Target, a DUF664 domain-containing protein: MDLSNYFEETWKARRTLLGAAEKVTPEEWKREFEFSWRSMQKIFAHIIEVERSWMLEDILGKKYASVGDAEIQRLYATPSLTRARGNEVAGETRAVLAEYMPGKLDETREVKGADGSSIRLTVEEILTHVFTHELRHQGQLQVVLRLLGKKPPNADWF

Starting design, an 89-residue minibinder: SEELKFQKAMAESYQAQAKRITRFQMDPNMFLYLLKENLEEIEEFEKYLNENFPNVEDEEEKKMVEEAKEFIKEAKKEVKEKIEEIESQ

A model of the two together, with the target as the first chain:
């Protein structure tokens, strides 16, 4: 499995979880827990916005404007809007994969940590980190579904 | 308690994720990186459980902690065995 296949498996699992999310009520979509990013809405928003931030700003050197609470309520108001935004961002990620996999994965970028520290990562390491970050949050989405009394879908590739 | 229900479900999620990840077929160097990141997350969660729930007396809560710890034990075993398999090649 190369990076493109890793992305597509993660994205397939996200679509499966979005399918389950489309069956929750608006109240369940926004219900906040004292853990993680608080709600299904905010967990999905975090996944998608982190993916976009790494692709645009860290890899491509383009401007990324962070998404505040008001934008989250608008852009991620429903599972359907979340799917639409996620599809747009996935297109951007696929463009990055197409450009960098044919011999540019060893290019490096300076990445600033939350504590202000700086490290150099290859494009390959950044992409691997982004897809692994999503798997962690997909696990959190499955937990939230159980707490809402739902049966979480099988998000494994089999 | 509701918090322990959440922690048990998180532990179960880590075990399920470990089973998913260890079945990937990818480049060994990328695979080791992914597996080691996953193991670190599992070990951080284990540390959290041990530090925050060391002396649970309620029988139902004690059972939830024990089940969470068993899920984590199985998750660590799965990931560590795969790492060792790759490193021995």
């Amino acid at each position: 499995m190369d990076l493109s296949n890793y992305f597509e498996e993660t994205w397939k699992a996200r679509r499966t979880l979005l399918g389950a999310a489309e069956k929750v009520t608006p109240e369940e979509w926004k219900r906040e827990f004292e853990f993680s990013w608080r709600s299904m809405q905010k967990i999905f928003a975090h996944i998608i916005e982190v993916e976009r931030s790494w692709m645009l700003e860290d890899i491509l050197g383009k401007k990324y404007a962070s998404v505040g609470d008001a934008e989250i309520q608008r852009l991620y108001a429903t599972p359907s809007l979340t799917r639409a935004r996620g599809n747009e961002v996935a297109g951007e990620t696929r463009a990055v994969l197409a450009e960098y996999m044919p011999g540019k994965l060893d290019e490096t970028r300076e990445v600033k940590g939350a504590d202000g520290s700086s490290i150099r990562l290859t494009v390959e390491e950044i992409l691997t980190h982004v897809f692994t970050h999503e798997l962690r949050h997909q696990g959190q989405l499955q937990v939230v579904l159980r707490l809402l009394g739902k049966k979480p879908p099988n998000a494994d590739w089999f | 308690s509701e918090e322990l229900k959440f922690q048990k479900a998180m532990a179960e999620s880590y075990q399920a994720q470990a089973k998913r990840i260890t079945r990937f077929q990818m480049d060994p160097n990328m695979f080791l990186y992914l597996l080691k990141e996953n193991l670190e997350e599992i070990e951080e969660f284990e540390k959290y459980l041990n530090e925050n729930f060391p002396n649970v007396e309620d029988e139902e809560e004690k059972k939830m902690v024990e089940e969470a710890k068993e899920f984590i034990k199985e998750a660590k075993k799965e990931v560590k065995e795969k790492i060792e398999e790759i490193e021995s090649q």

The site was mostly helical. Its nonpolar surface included the target's Leu3 and Tyr6, Leu135 and Trp157, and a patch formed by Phe35, Val143 and Leu147, while Arg136 and Arg146 supplied positive charge. The binder met it with two helices and the loop between them. All structures and binding outcomes here were predicted computationally, and none was measured. Each mutant of the binder was compared with its parent, the best design up to that point.

Changing methionine 30 to proline made the design rank worse. Met30, in the second helix, had rested against the target's Leu3 and Thr128. Proline lacks both its reach and the backbone NH that helices use for hydrogen bonding, so either loss may have mattered. The mutant could not be placed reliably on the target.

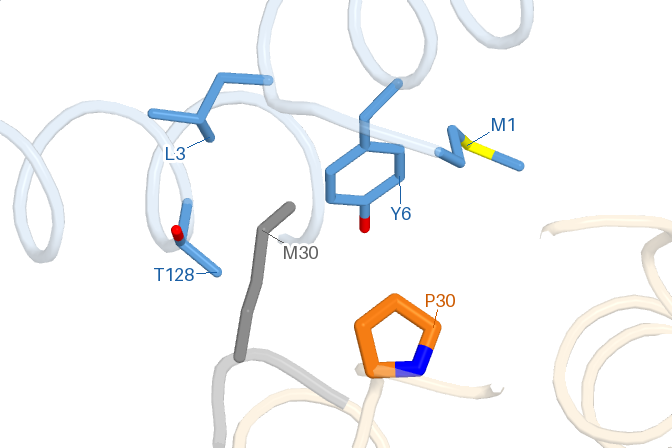
Methionine 30 to proline, overlaid on the parent's pose, with the old side chain gray, the new one orange, and target Met1, Leu3, Tyr6 and Thr128 blue. Only one of the repeated predictions is pictured each time, with dashes for its possible hydrogen bonds; a bond that most other predictions lack is treated as absent in the text.

A mutant combining arginine 20 to isoleucine with methionine 30 to isoleucine ranked worse. From the first helix, Arg20 had lain against the target's Trp157 and formed a salt bridge with its Asp156. Isoleucine cannot pair with a charge, and its branched shape differs from that of the flexible Met30. The pose was uncertain, and neither mutation could be blamed alone.

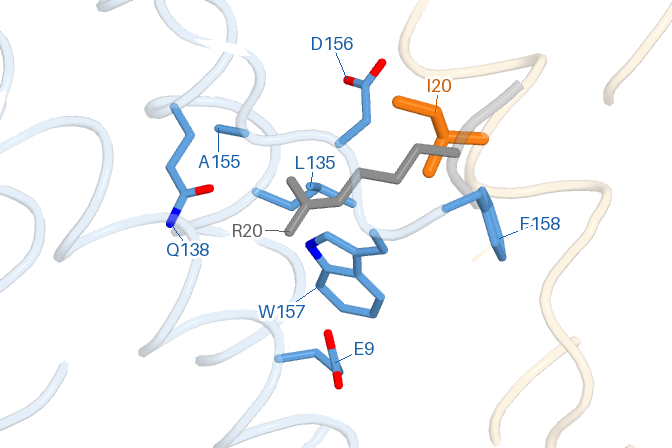
Arginine 20 to isoleucine, with target Glu9, Leu135, Gln138 and Ala155 through Phe158.

Glutamate 2 to tyrosine, together with arginine 20 to leucine, also ranked worse. Glu2, at the start of the first helix, had paired with the target's Arg31, so both mutations removed a charge used in a salt bridge. That was a plausible cost, though no dependable pose showed what the replacements did.

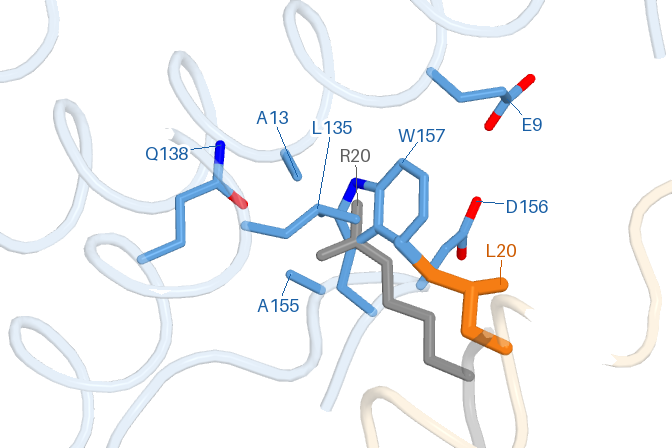
Arginine 20 to leucine, among target residues including Leu135, Gln138, Asp156 and Trp157.

With phenylalanine 24 changed to leucine and glutamate 41 to aspartate, the design ranked worse. The loop residue Phe24 had nestled among the target's Met1, Tyr6, Leu135 and Trp157, while Glu41 reached from the second helix to the target's Arg136. Both replacements are smaller and may have fallen short, but their contacts could not be established.

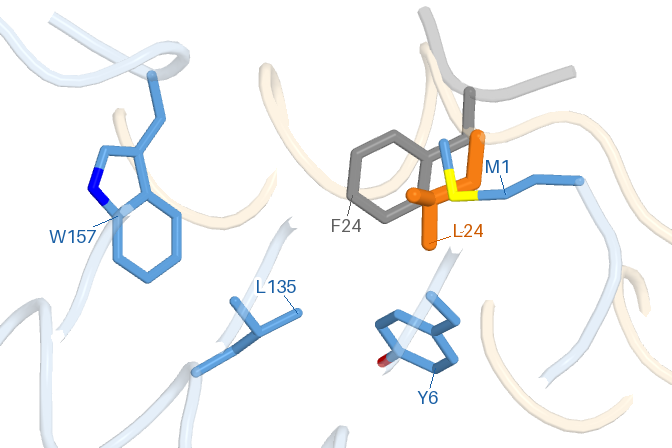
Phenylalanine 24 to leucine, with target Met1, Tyr6, Leu135 and Trp157.

Shortening glutamate 12 to aspartate gave a worse ranking. Glu12, in the first helix, had made a salt bridge with the target's Arg146. Aspartate keeps the charge on a side chain one carbon shorter and is less favorable in helices. Reach or helix stability could therefore explain the result, although the mutant's placement remained unclear.

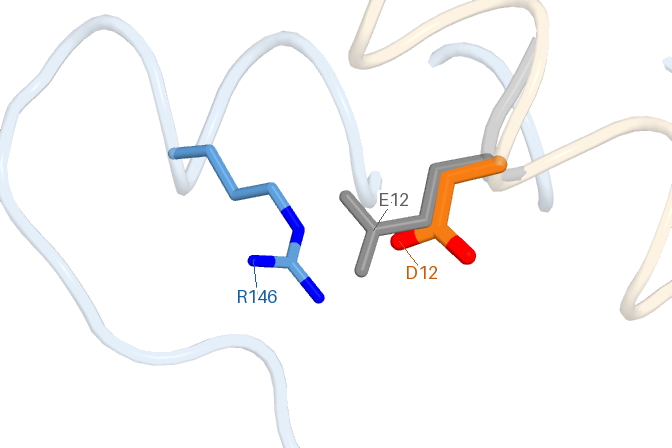
Glutamate 12 to aspartate, beside target Arg146.

The methionine 10 to leucine mutant ranked worse than the parent. Met10 had extended from the first helix to the target's Gln140 and Val143. Leucine is similarly nonpolar but shorter and branched, which suggested a problem of shape. There was no trustworthy pose to confirm this.

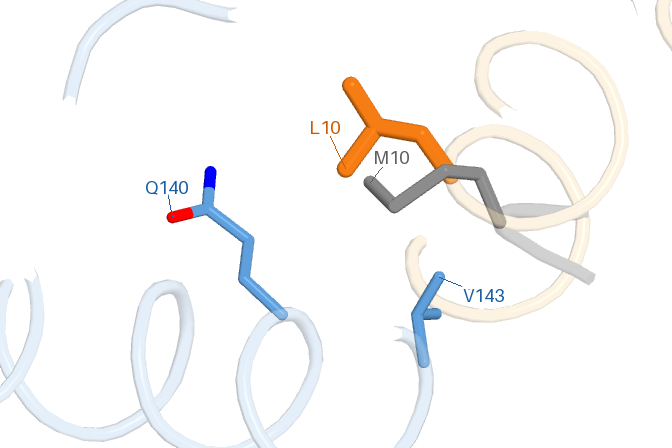
Methionine 10 to leucine, with target Gln140 and Val143.

Mutating glutamine 25 to isoleucine left the design ranking worse. This loop position had formed a backbone-to-backbone hydrogen bond with the target's Met1. Isoleucine could in principle make the same bond, so the old contact did not explain the outcome, and the new contacts were unresolved.

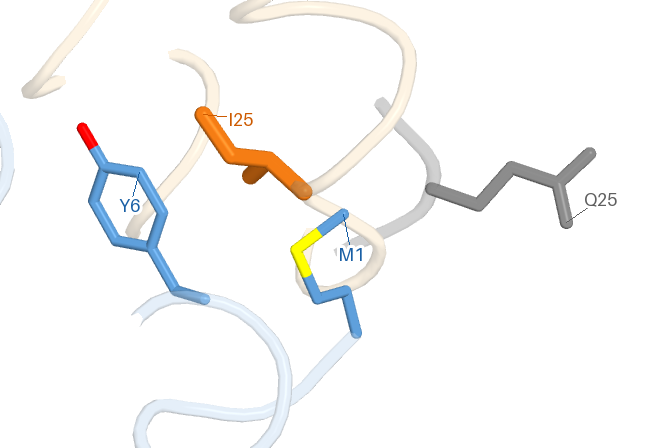
Glutamine 25 to isoleucine, overlaid on the parent's pose, with target Met1 and Tyr6.

Glutamine 17 to asparagine ranked worse as well. Gln17, in the first helix, had leaned on the target's Leu135. Asparagine retains the amide but offers less hydrocarbon to lay against a leucine, a possible drawback that the uncertain pose left untested.

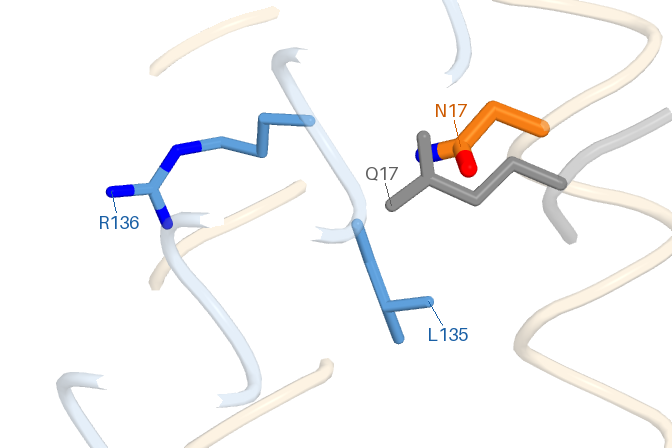
Glutamine 17 to asparagine, near target Leu135 and Arg136.

The design ranked worse when tyrosine 33 was changed to glutamine. Tyr33, in the second helix, had covered the target's Thr128. An aromatic ring gives a threonine methyl group a broad surface to rest on, which glutamine probably could not match. No clear binding arrangement emerged.

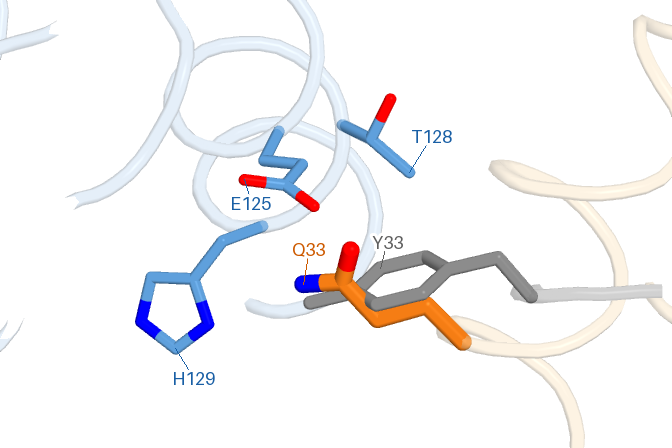
Tyrosine 33 to glutamine, with target Glu125, Thr128 and His129.

Pairing tyrosine 33 to arginine with leucine 34 to phenylalanine produced a mutant that ranked worse. It replaced the ring over the target's Thr128 with a charged chain and added bulk where Leu34 had touched the target's Tyr6. The complex was poorly defined, and the two effects could not be separated.

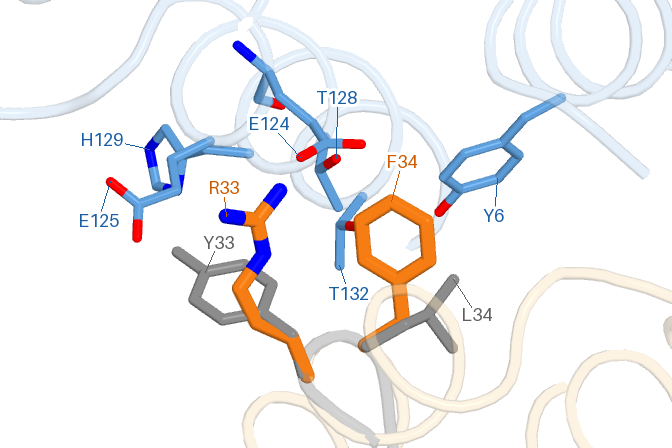
Tyrosine 33 to arginine and leucine 34 to phenylalanine, overlaid on the parent's pose, with target residues including Tyr6, Glu125, Thr128 and Thr132.

Enlarging phenylalanine 6 to tryptophan led to a worse ranking. Phe6, in the first helix, had occupied the target's hydrophobic patch of Phe35, Val143 and Leu147. The larger indole may have fitted that patch poorly, though the prediction was too uncertain to demonstrate a clash.

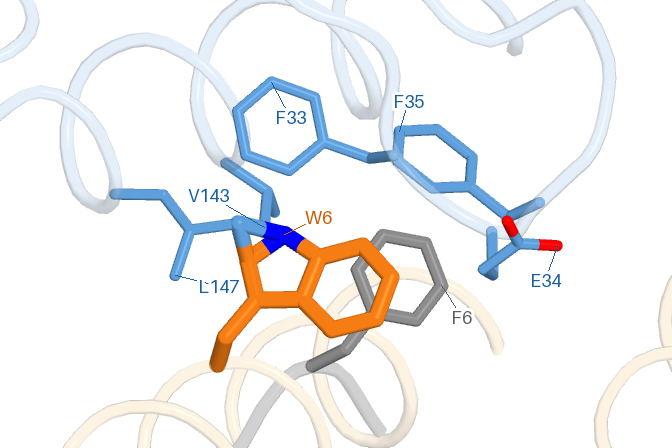
Phenylalanine 6 to tryptophan, with target Phe33, Glu34, Phe35, Val143 and Leu147.

Phenylalanine 24 to valine, made alone, ranked worse. Valine is probably too small to span the target surface from Tyr6 to Trp157 as the ring had done. Although its own contacts could not be read, this mutant showed that shrinking position 24 could hurt without any accompanying mutation.

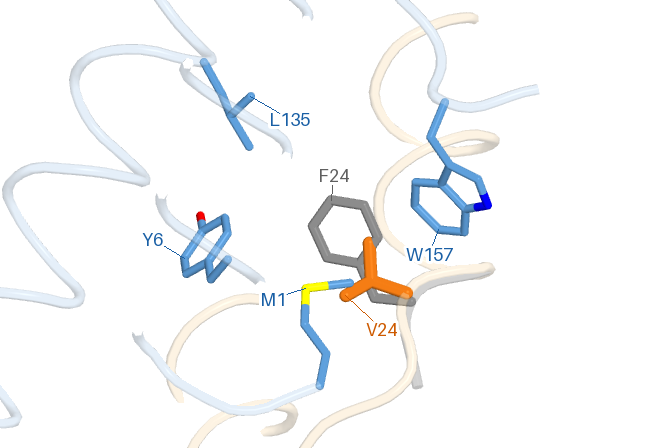
Phenylalanine 24 to valine, overlaid on the parent's pose, with target Met1, Tyr6, Leu135 and Trp157.

A change of tyrosine 33 to lysine ranked worse. A positive charge might have suited the target's nearby Glu125, but no reliable pose supported such a pairing. Glutamine, arginine and lysine at this position all lacked the ring that had covered the target's Thr128, making its loss the simplest shared explanation.

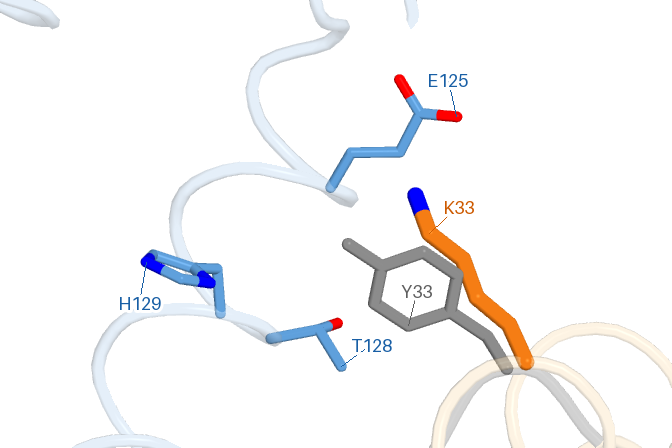
Tyrosine 33 to lysine, overlaid on the parent's pose, with target Glu125, Thr128 and His129.

The mutant carrying glutamate 2 to glycine and glutamine 17 to phenylalanine ranked worse. Glycine removed the partner of the target's Arg31, and it tends to loosen helices. Phenylalanine could have either complemented or crowded the target's Leu135. With the binder's position in doubt, neither contribution was clear, and the starting design remained the parent.

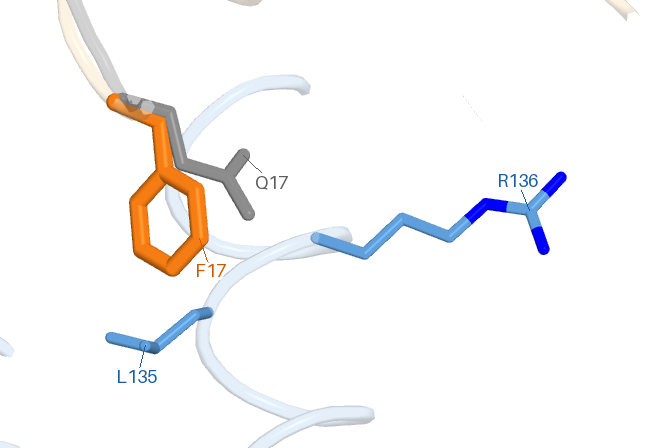
Glutamine 17 to phenylalanine, overlaid on the parent's pose, with target Leu135 and Arg136.

The mutant carrying lysine 8 to tryptophan and glutamine 25 to asparagine ranked far better. Lys8, in the first helix, had made no consistent contact, whereas Trp8 lay against the target's Arg146. An indole ring is a good partner for arginine's flat, positively charged end, and the mutation also removed a like charge from the vicinity. In the loop, Asn25 only grazed the target's Met1, without the earlier backbone hydrogen bond.

The binder also shifted on the site. Its Ala9, Gln17 and Phe24 gained contacts with the target's Arg146, Gly139 and Glu9, respectively, while its Met10, Arg20 and Met30 lost their packing against the target's Gln140, Asp156 and Leu3. Since neither mutation was tested alone, the gain belonged to the pair, and both were carried forward in the new parent.

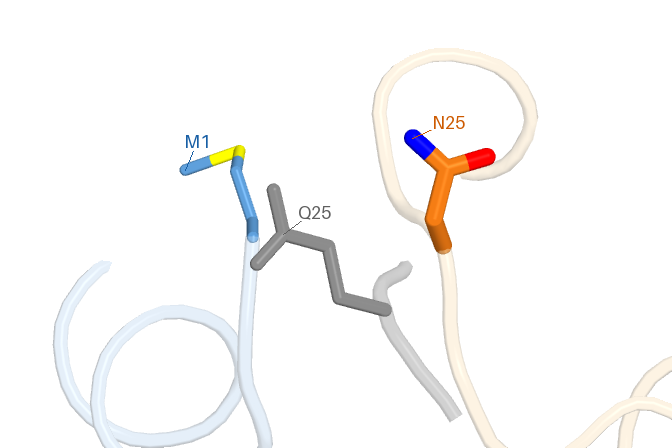
Glutamine 25 to asparagine, with the earlier binder overlaid on the mutant's pose, beside target Met1.

Changing methionine 26 to leucine made the design rank better. In the parent's shifted pose, this loop methionine had touched the target's Asp2, Leu3, Tyr6 and Thr128. Leucine kept only the target's Leu3 and Tyr6, the more hydrophobic part of that surface. Elsewhere, the binder's Ser13 gained a hydrogen bond to the backbone of the target's Gly139. A compact, less flexible side chain may have seated the loop more neatly despite its narrower reach. Leu26 was kept in the parent.

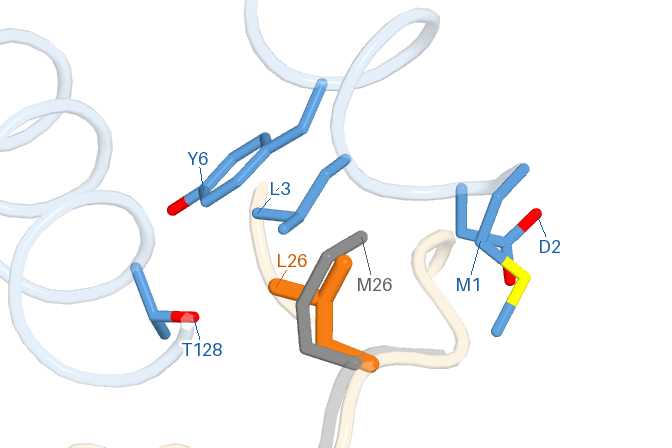
Methionine 26 to leucine, with target Met1, Asp2, Leu3, Tyr6 and Thr128.

Arginine 23 to lysine, combined with leucine 34 to phenylalanine, ranked far worse. Lys23, at the end of the first helix, still touched the target's Phe158 as arginine had. Phe34 retained the contacts that Leu34 by then made with the target's Thr128 and Thr132, and added its His129. These contacts did not account for so large a drop, and the parent was retained.

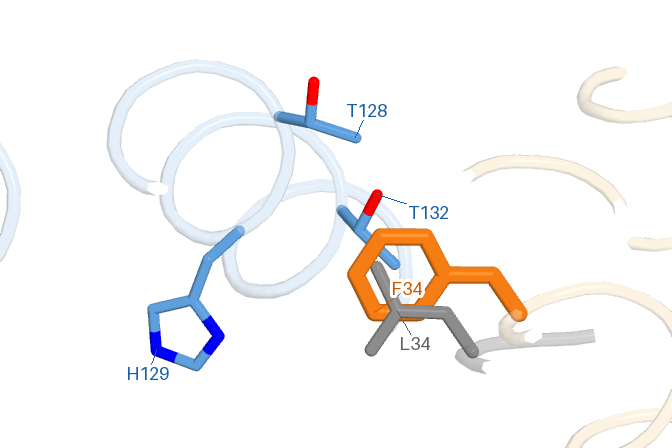
Leucine 34 to phenylalanine, with target Thr128, His129 and Thr132.

On its own, arginine 23 to lysine also ranked far worse. Here lysine lost the target's Phe158 and found no lasting partner, and the binder moved. Its Trp8 and Ala9 came away from the target's Arg146, and its Met10 left the target's Phe35 for Gln140. New contacts from the binder's Glu3 to the target's Phe35, and from Leu26 to the target's Met1, evidently did not compensate. This mutation was thus sufficient for a large loss even though it preserved the charge. Arginine's longer reach and flat guanidinium group probably suited the aromatic ring better, even when lysine could touch it, as in the double mutant.

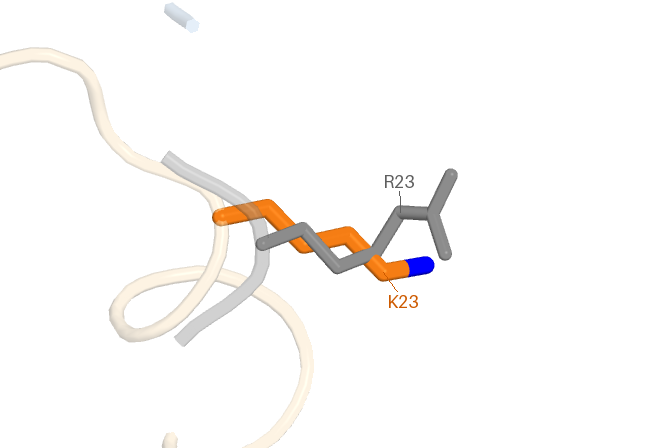
Arginine 23 to lysine, with the earlier binder overlaid on the mutant's pose and no target residue near enough to draw.

The best design overall carried lysine 8 to tryptophan, glutamine 25 to asparagine and methionine 26 to leucine. It ranked far better than the starting design, and its interface was predicted with confidence.

Final design: SEELKFQWAMAESYQAQAKRITRFNLDPNMFLYLLKENLEEIEEFEKYLNENFPNVEDEEEKKMVEEAKEFIKEAKKEVKEKIEEIESQ

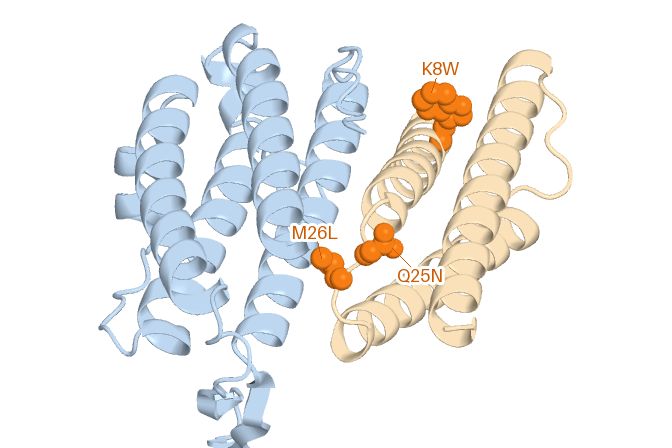
The whole final complex, with the target pale blue, the binder pale orange, and the binder's Trp8, Asn25 and Leu26 side chains as orange spheres.

Taken together, the predictions favored a first helix that covered the target's Phe35, Val143 and Leu147 patch with nonpolar Phe6, Ala9 and Met10, and that met the target's Arg146 with both an aromatic ring at position 8 and a glutamate at 12. Further along, a small hydrogen-bond donor, Ser13, reached the backbone of the target's Gly139. The binder's Gln17, Arg20 and Ile21 supplied hydrocarbon surface around the target's Leu135, and position 23 needed arginine over lysine against the target's Phe158.

In the loop, the favored side chains were an aromatic Phe24 and a compact, hydrophobic Leu26, both against the target's Tyr6. The second helix contributed nonpolar Met30 and Leu34 around the target's Thr128, and Glu41 in a salt bridge with the target's Arg136.

Besides lysine at 23, the predictions argued against proline at 30, tryptophan at 6, leucine at 10, isoleucine at 25, shorter side chains at 12, 17 and 24, and flexible polar replacements for Tyr33. Those warnings came from the starting design, however, and positions 25 and 33 were not part of the final interface. Keeping a residue's charge or polarity was often not enough on this target, where the modelled fit appeared to depend on length and shape as well.